User: The target is a DUF1854 domain-containing protein from Candidatus Firestonebacteria, possibly one domain of it: MNILDPKKIKIEKDLKGSLVLNAGDGKKYQRVSFILLFPFTDTENYISAVIKNGAEYNEIGIIEHIKDLPGKIRGFVKEDLKLRYFVPEIRDIRSIATKYWFHEFDVITDRGEKKFYLRNVREGVRFKTDSSIVITDMEKNRYKIPDYRRLSSKARTELDRILL

The starting nanobody is: QVQLVESGGGLVQAGGSLRLSCAASGSSINGYLMGWYRQAPGKQREVVATSLSESFIAYADSVKGRFTISRDNDKNTVDLQMNNLKPEDTADYYCRALELDGIYGGGDYWGQGTQVTVSS

How does it sit?

Expert: Every structure and binding outcome here is a computer prediction, not a measurement. Numbering runs sequentially along each chain, without an antibody scheme.

The binder's Leu33, Val47, Thr50, Ala58, Arg96 and Leu98 gather around a hydrophobic target loop, Leu37 to Phe40. CDR2 lies against neighbouring strands, hydrogen bonding to target Glu59, while CDR3 reaches target Lys52 and Lys144. This design is our first reference, the best so far against which each trial is compared.

User: Is S53T+A58I+R96Y predicted to be good or bad for binding?

Expert: Bad. In CDR2, Thr53 loses serine's hydrogen bond to target Glu59, while Ile58 keeps alanine's contacts with target Leu37, Phe38 and Tyr46. In CDR3, Tyr96 meets target Pro39 instead of Phe40. The pose shifts, also breaking the hydrogen bonds from binder Ser55 and Lys64. Those losses may explain the decline, but no single swap can be blamed.

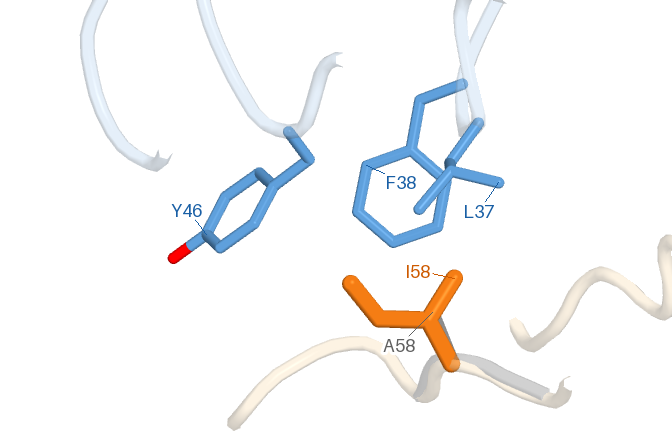
A58I near target Leu37, Phe38 and Tyr46, with the old binder overlaid on the new pose, the old side chain gray, the new orange and target residues blue. The close-ups each come from a single predicted structure, whose polar contacts are dashed; the text goes by what most predictions agree on, which may be fewer bonds.

User: What is the predicted binding consequence of L98A?

Expert: Collapse. Leu98 in CDR3 rests against target Pro39 and Phe40, and with alanine the model finds no reliable pose. The long nonpolar side chain probably supplies packing that a methyl group cannot.

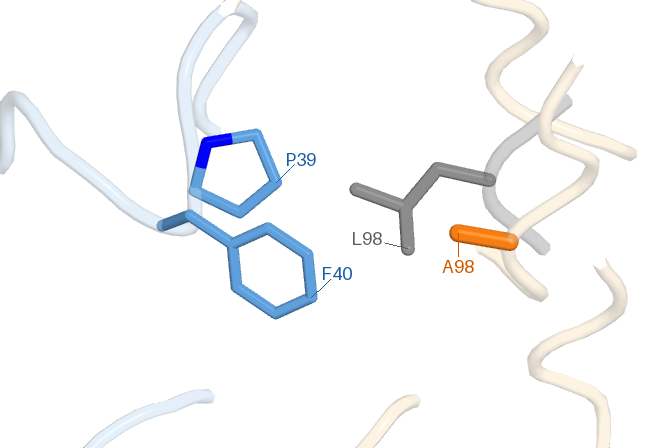
L98A beside target Pro39 and Phe40.

User: Against the reference, does F56L improve predicted binding?

Expert: Yes, and it becomes the reference. Leu56 in CDR2 touches the same target residues as phenylalanine: Ser48, Glu59, Gly61 and Ile62. Elsewhere, binder Arg96 and Ile103 gain hydrogen bonds to target Lys128, and Arg45 to target Asp130, while Leu98 leaves target Pro39 and Tyr104 leaves target Lys144. A smaller hydrophobic group may let the binder settle more comfortably.

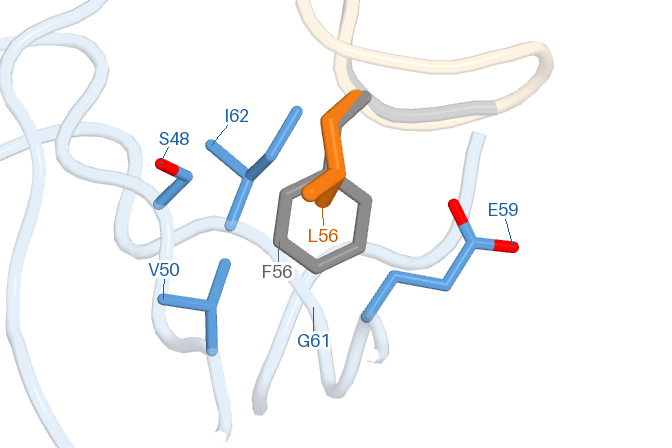
F56L among target Ser48, Glu59, Gly61 and Ile62, with the old binder overlaid on the new pose.

User: Good or bad for predicted binding: L52N+A58I+Y59Q?

Expert: Very bad, with no dependable pose. In the reference's CDR2, Leu52 contacts target Ile35, Ala58 sits against target Leu37, Phe38 and Tyr46, and Tyr59 only grazes the last two. Asparagine could spoil a hydrophobic contact and isoleucine could crowd its site, but the effects cannot be separated.

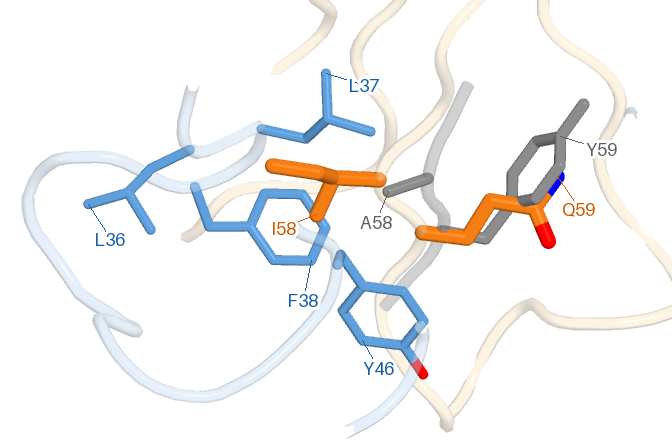
A58I and Y59Q near target Leu37, Phe38 and Tyr46, with the variant placed on the reference pose.

User: What is the expected binding effect of S55R?

Expert: None. Ser55 in CDR2 hydrogen bonds to target Glu59, and arginine makes a salt bridge there instead. However, binder Arg96 and Asp108 lose polar links to target Lys128, as does Arg45 to target Asp130, perhaps offsetting any gain.

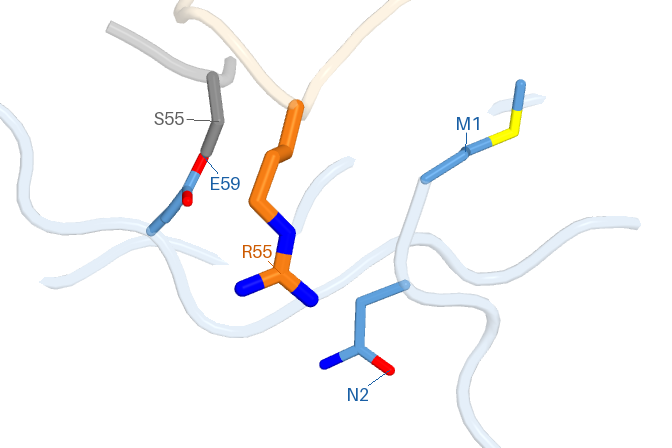
S55R beside target Glu59.

User: Does E54S bind better than the reference in the predictions?

Expert: No, it is on a par. Glutamate and serine at this CDR2 position both just brush target Glu59, which may be why removing the charge matters little. Binder Ile103 loses its backbone hydrogen bond to target Lys128 without evident cost.

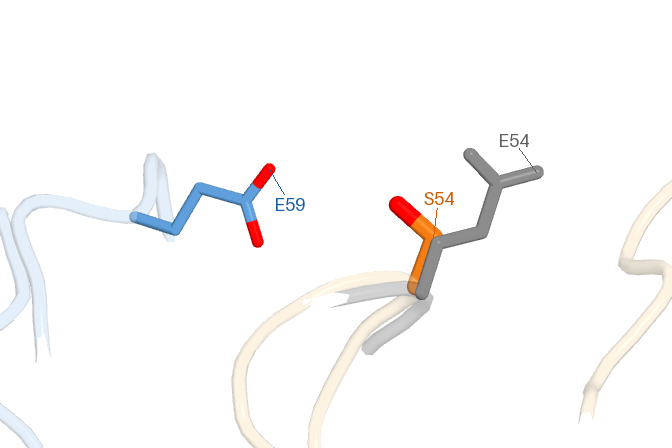
E54S near target Glu59.

User: Is A58E expected to help or hurt binding?

Expert: It hurts badly, leaving no credible pose. Binder Ala58 nestles against target Leu37, Phe38 and Tyr46. Glutamate would probably push both bulk and an unpaired charge into that largely nonpolar pocket.

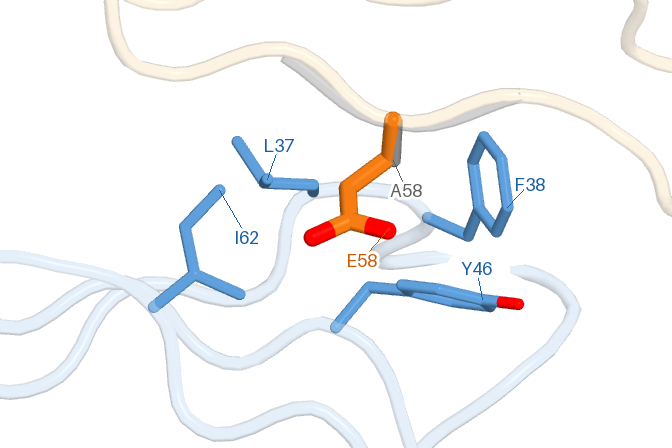
A58E among target Leu37, Phe38 and Tyr46, with the variant placed on the reference pose.

User: A verdict on predicted binding with R96N?

Expert: Decline. Binder Arg96 touches target Phe40 and Lys128 and hydrogen bonds to the latter's backbone; the shorter asparagine keeps only Phe40. Binder Arg45 and Ile103 also lose hydrogen bonds, and new packing around the target's hydrophobic loop apparently fails to compensate. Arginine's reach may help hold this side of the interface.

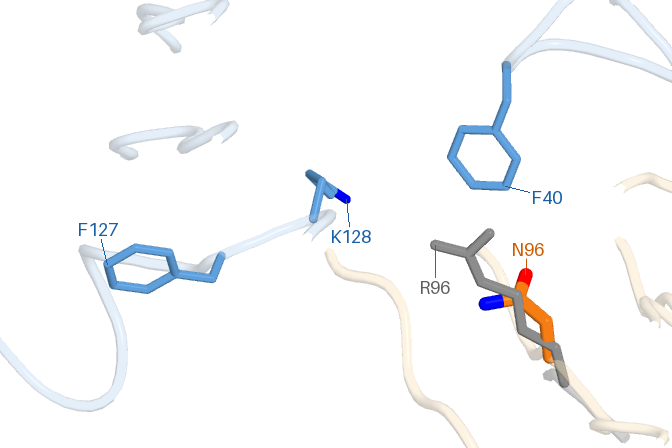
R96N near target Phe40 and Lys128.

User: Compared with the reference, is L52W predicted to bind better?

Expert: No, far worse, and no convincing pose emerges. Binder Leu52 lies against Ile35 on a target strand. Tryptophan is also hydrophobic, so its large, rigid ring is the likely problem.

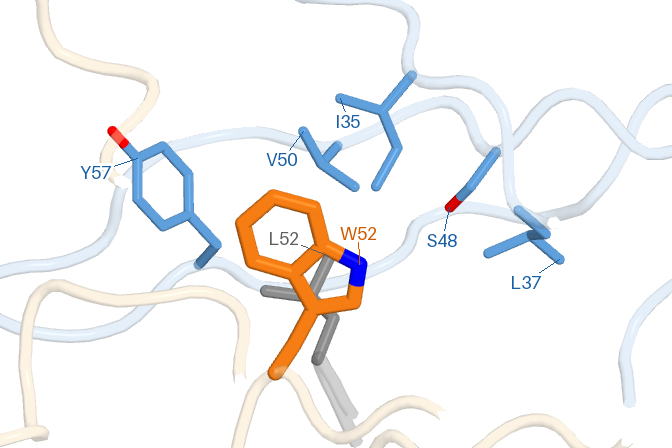
L52W near target Ile35, Leu37 and Tyr57, with the variant placed on the reference pose.

User: Good or bad for modelled binding: Y104F?

Expert: Neither. Tyr104 in CDR3 contacts target Phe40, Tyr85, Val87, Val134 and Arg142. Phenylalanine keeps Val134 but moves toward target Lys128, Ser132, Ile133, Lys144 and Pro146, while binder Ile103 picks up Val87 and Val134. The loop seems able to repack without the hydroxyl.

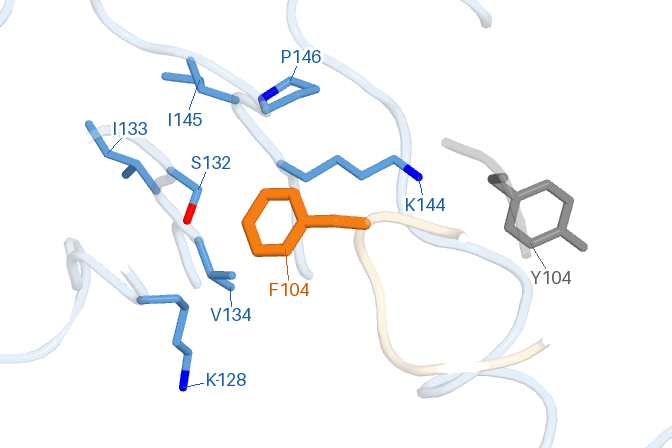
Y104F near target Lys128, Val134 and Lys144, with the old binder overlaid on the new pose.

User: What does I57T+L100E+Y104L do to predicted binding?

Expert: Improvement, so this is the new reference. In CDR3, Glu100 trades leucine's contact with target Ile35 for salt bridges to target Lys52 and Arg84, while binder Asp101 releases Lys52. Leu104 keeps target Val87, Val134 and Arg142 but leaves Phe40 and Tyr85. Thr57 in CDR2, like isoleucine, hardly meets the target.

Binder Gly31 also gains a backbone hydrogen bond with target Ala55, while Arg45 and Arg96 lose their bonds to target Asp130 and Lys128. The charge pairing is a plausible reason for the gain, but no swap is isolated.

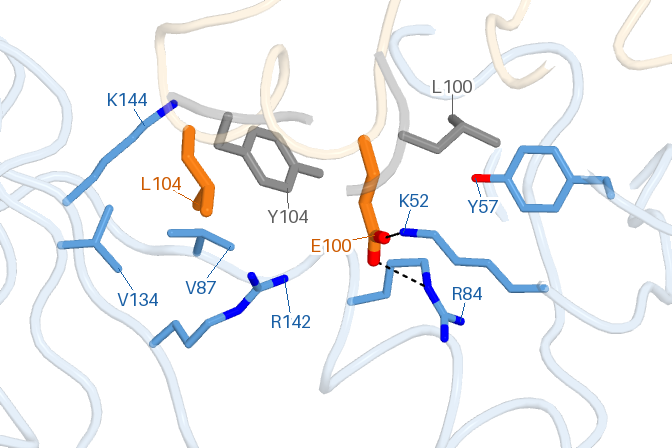
L100E and Y104L near target Lys52, Arg84, Val87, Val134 and Arg142, with the old binder overlaid on the new pose.

User: Does L33Y improve on the reference's predicted binding?

Expert: No, it falls sharply, and the model cannot place the binder with confidence. Leu33 in CDR1 fits against target Leu37 and Pro39. That spot probably lacks room for tyrosine's ring or a partner for its hydroxyl.

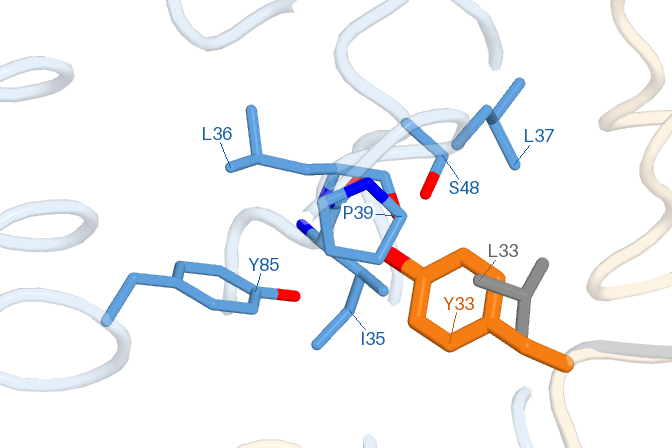
L33Y beside target Leu37 and Pro39, with the variant placed on the reference pose.

User: Is G31S+Y59L+I103V good or bad for predicted binding?

Expert: Neither. Ser31 in CDR1 touches target Ala55 but lacks glycine's backbone hydrogen bond. Binder Leu59, like tyrosine, only skims target Phe38. Val103 in CDR3 keeps target Phe40 and Tyr85, adds Pro39 and loses a backbone bond to Lys144. Binder Asp101 and Leu104 shed some packing too, and the contacts do not explain why these losses cost so little.

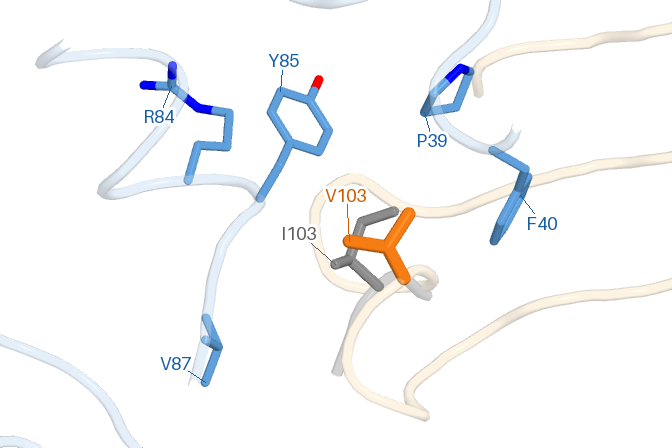
I103V near target Pro39, Phe40 and Tyr85.

User: How does E54S affect predicted binding on this reference?

Expert: Neutral. The backbone of binder residue 54 now hydrogen bonds to target Glu59 with either side chain. Serine adds a bond of its own, which may gain little over bonding to water.

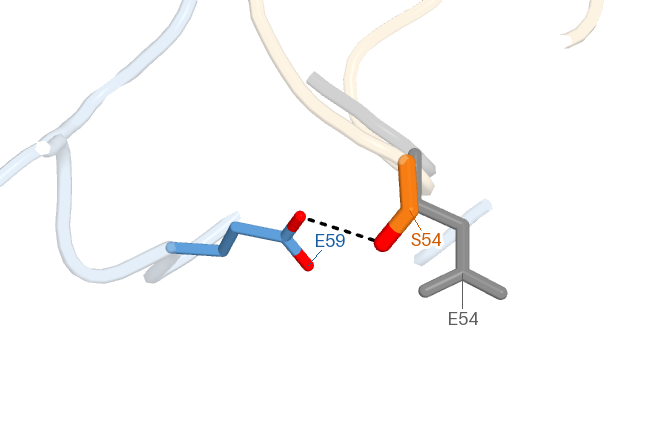
E54S beside target Glu59.

User: Is I103V alone predicted to beat the reference?

Expert: No, they are level. Binder Val103 again holds target Phe40 and Tyr85, gaining Pro39 and giving up the Lys144 backbone bond. Either branched hydrophobic residue seems to suit this aromatic surface.

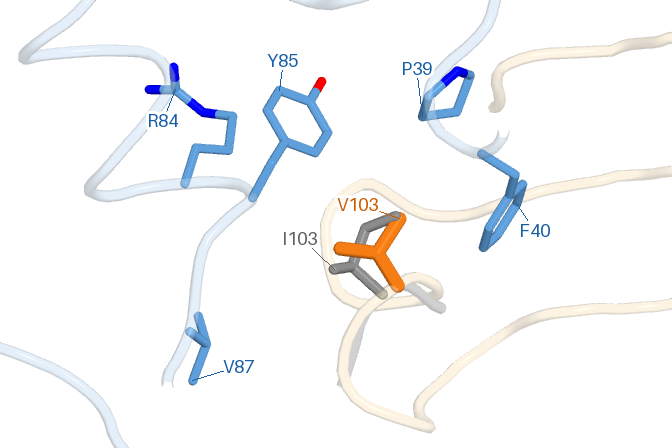
I103V against target Pro39, Phe40 and Tyr85.

User: On this reference, is S55R good or bad for expected binding?

Expert: Neither. Binder Arg55 keeps the backbone bond to target Glu59 and replaces serine's side-chain hydrogen bond with a salt bridge and packing. Nothing is lost elsewhere this time, suggesting that the salt bridge simply offers little over the hydrogen bond.

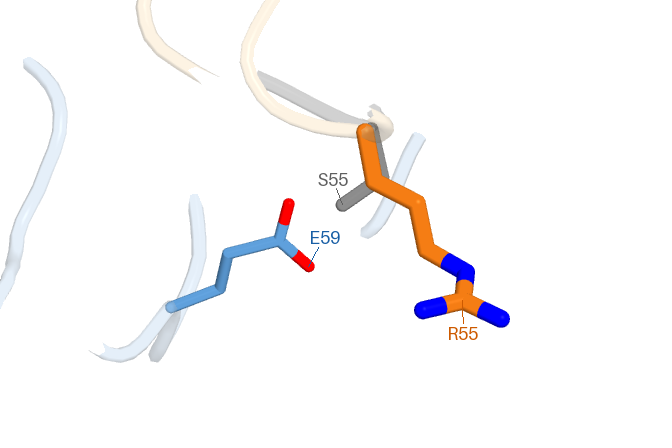
S55R next to target Glu59.

User: A verdict on the predicted binding consequence of Y59L alone?

Expert: None. Tyrosine and leucine at binder position 59 both make only glancing contact with target Phe38, so the ring probably contributes little.

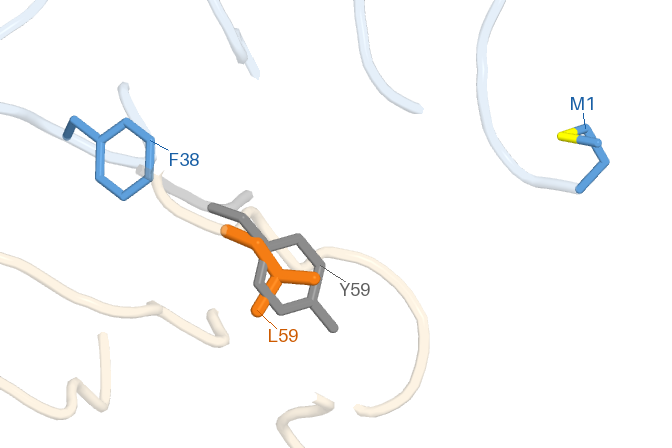
Y59L near target Met1 and Phe38.

User: Does G106P improve predicted binding over the reference?

Expert: No, it is about equal. Gly106 in CDR3 has no lasting target contact, whereas proline touches target Thr129. Binder Glu100 gains a hydrogen bond to target Tyr57, and Leu104 reaches target Lys128. The loop seems to tolerate the stiffer residue, though the contacts leave the lack of benefit unexplained.

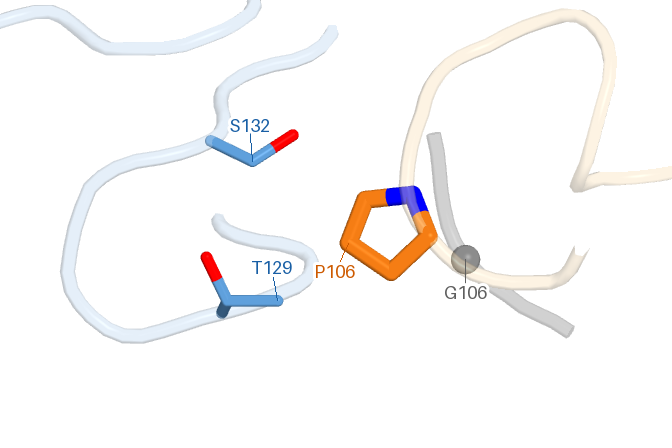
G106P near target Thr129 and Ser132.

User: Which design is best overall?

Expert: The one carrying F56L+I57T+L100E+Y104L: QVQLVESGGGLVQAGGSLRLSCAASGSSINGYLMGWYRQAPGKQREVVATSLSESLTAYADSVKGRFTISRDNDKNTVDLQMNNLKPEDTADYYCRALEEDGILGGGDYWGQGTQVTVSS

It is predicted to bind far better than the starting design, with moderate confidence in the modelled interface.

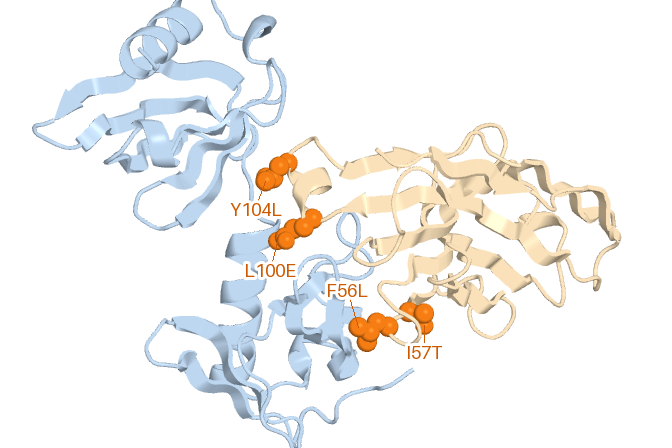
The final complex, with the target pale blue, the binder pale orange and side chains that differ from the start as orange spheres.

User: What does this target want from a binder?

Expert: The predictions favor closely fitted nonpolar side chains around target Ile35 and the Leu37 to Phe40 loop: leucine at binder positions 33, 52 and 98, and alanine at 58. They prefer leucine to phenylalanine at binder position 56, and arginine to asparagine at 96.

Around that core, the best design offers target Glu59 hydrogen bonds from Ser53 and Ser55, pairs Glu100 with target Lys52 and Arg84, and sets Leu104 against target Val87 and Val134, though the last two swaps improve predicted binding only as part of a group. Binder positions 54, 55, 59, 103 and 106 tolerate the alternatives tried.

The predictions argue against large aromatics at binder positions 33 and 52, a negative charge at 58, and trimming Leu98. Extra contacts at the rim bring no dependable gain in predicted binding, so the fit of the hydrophobic core comes first.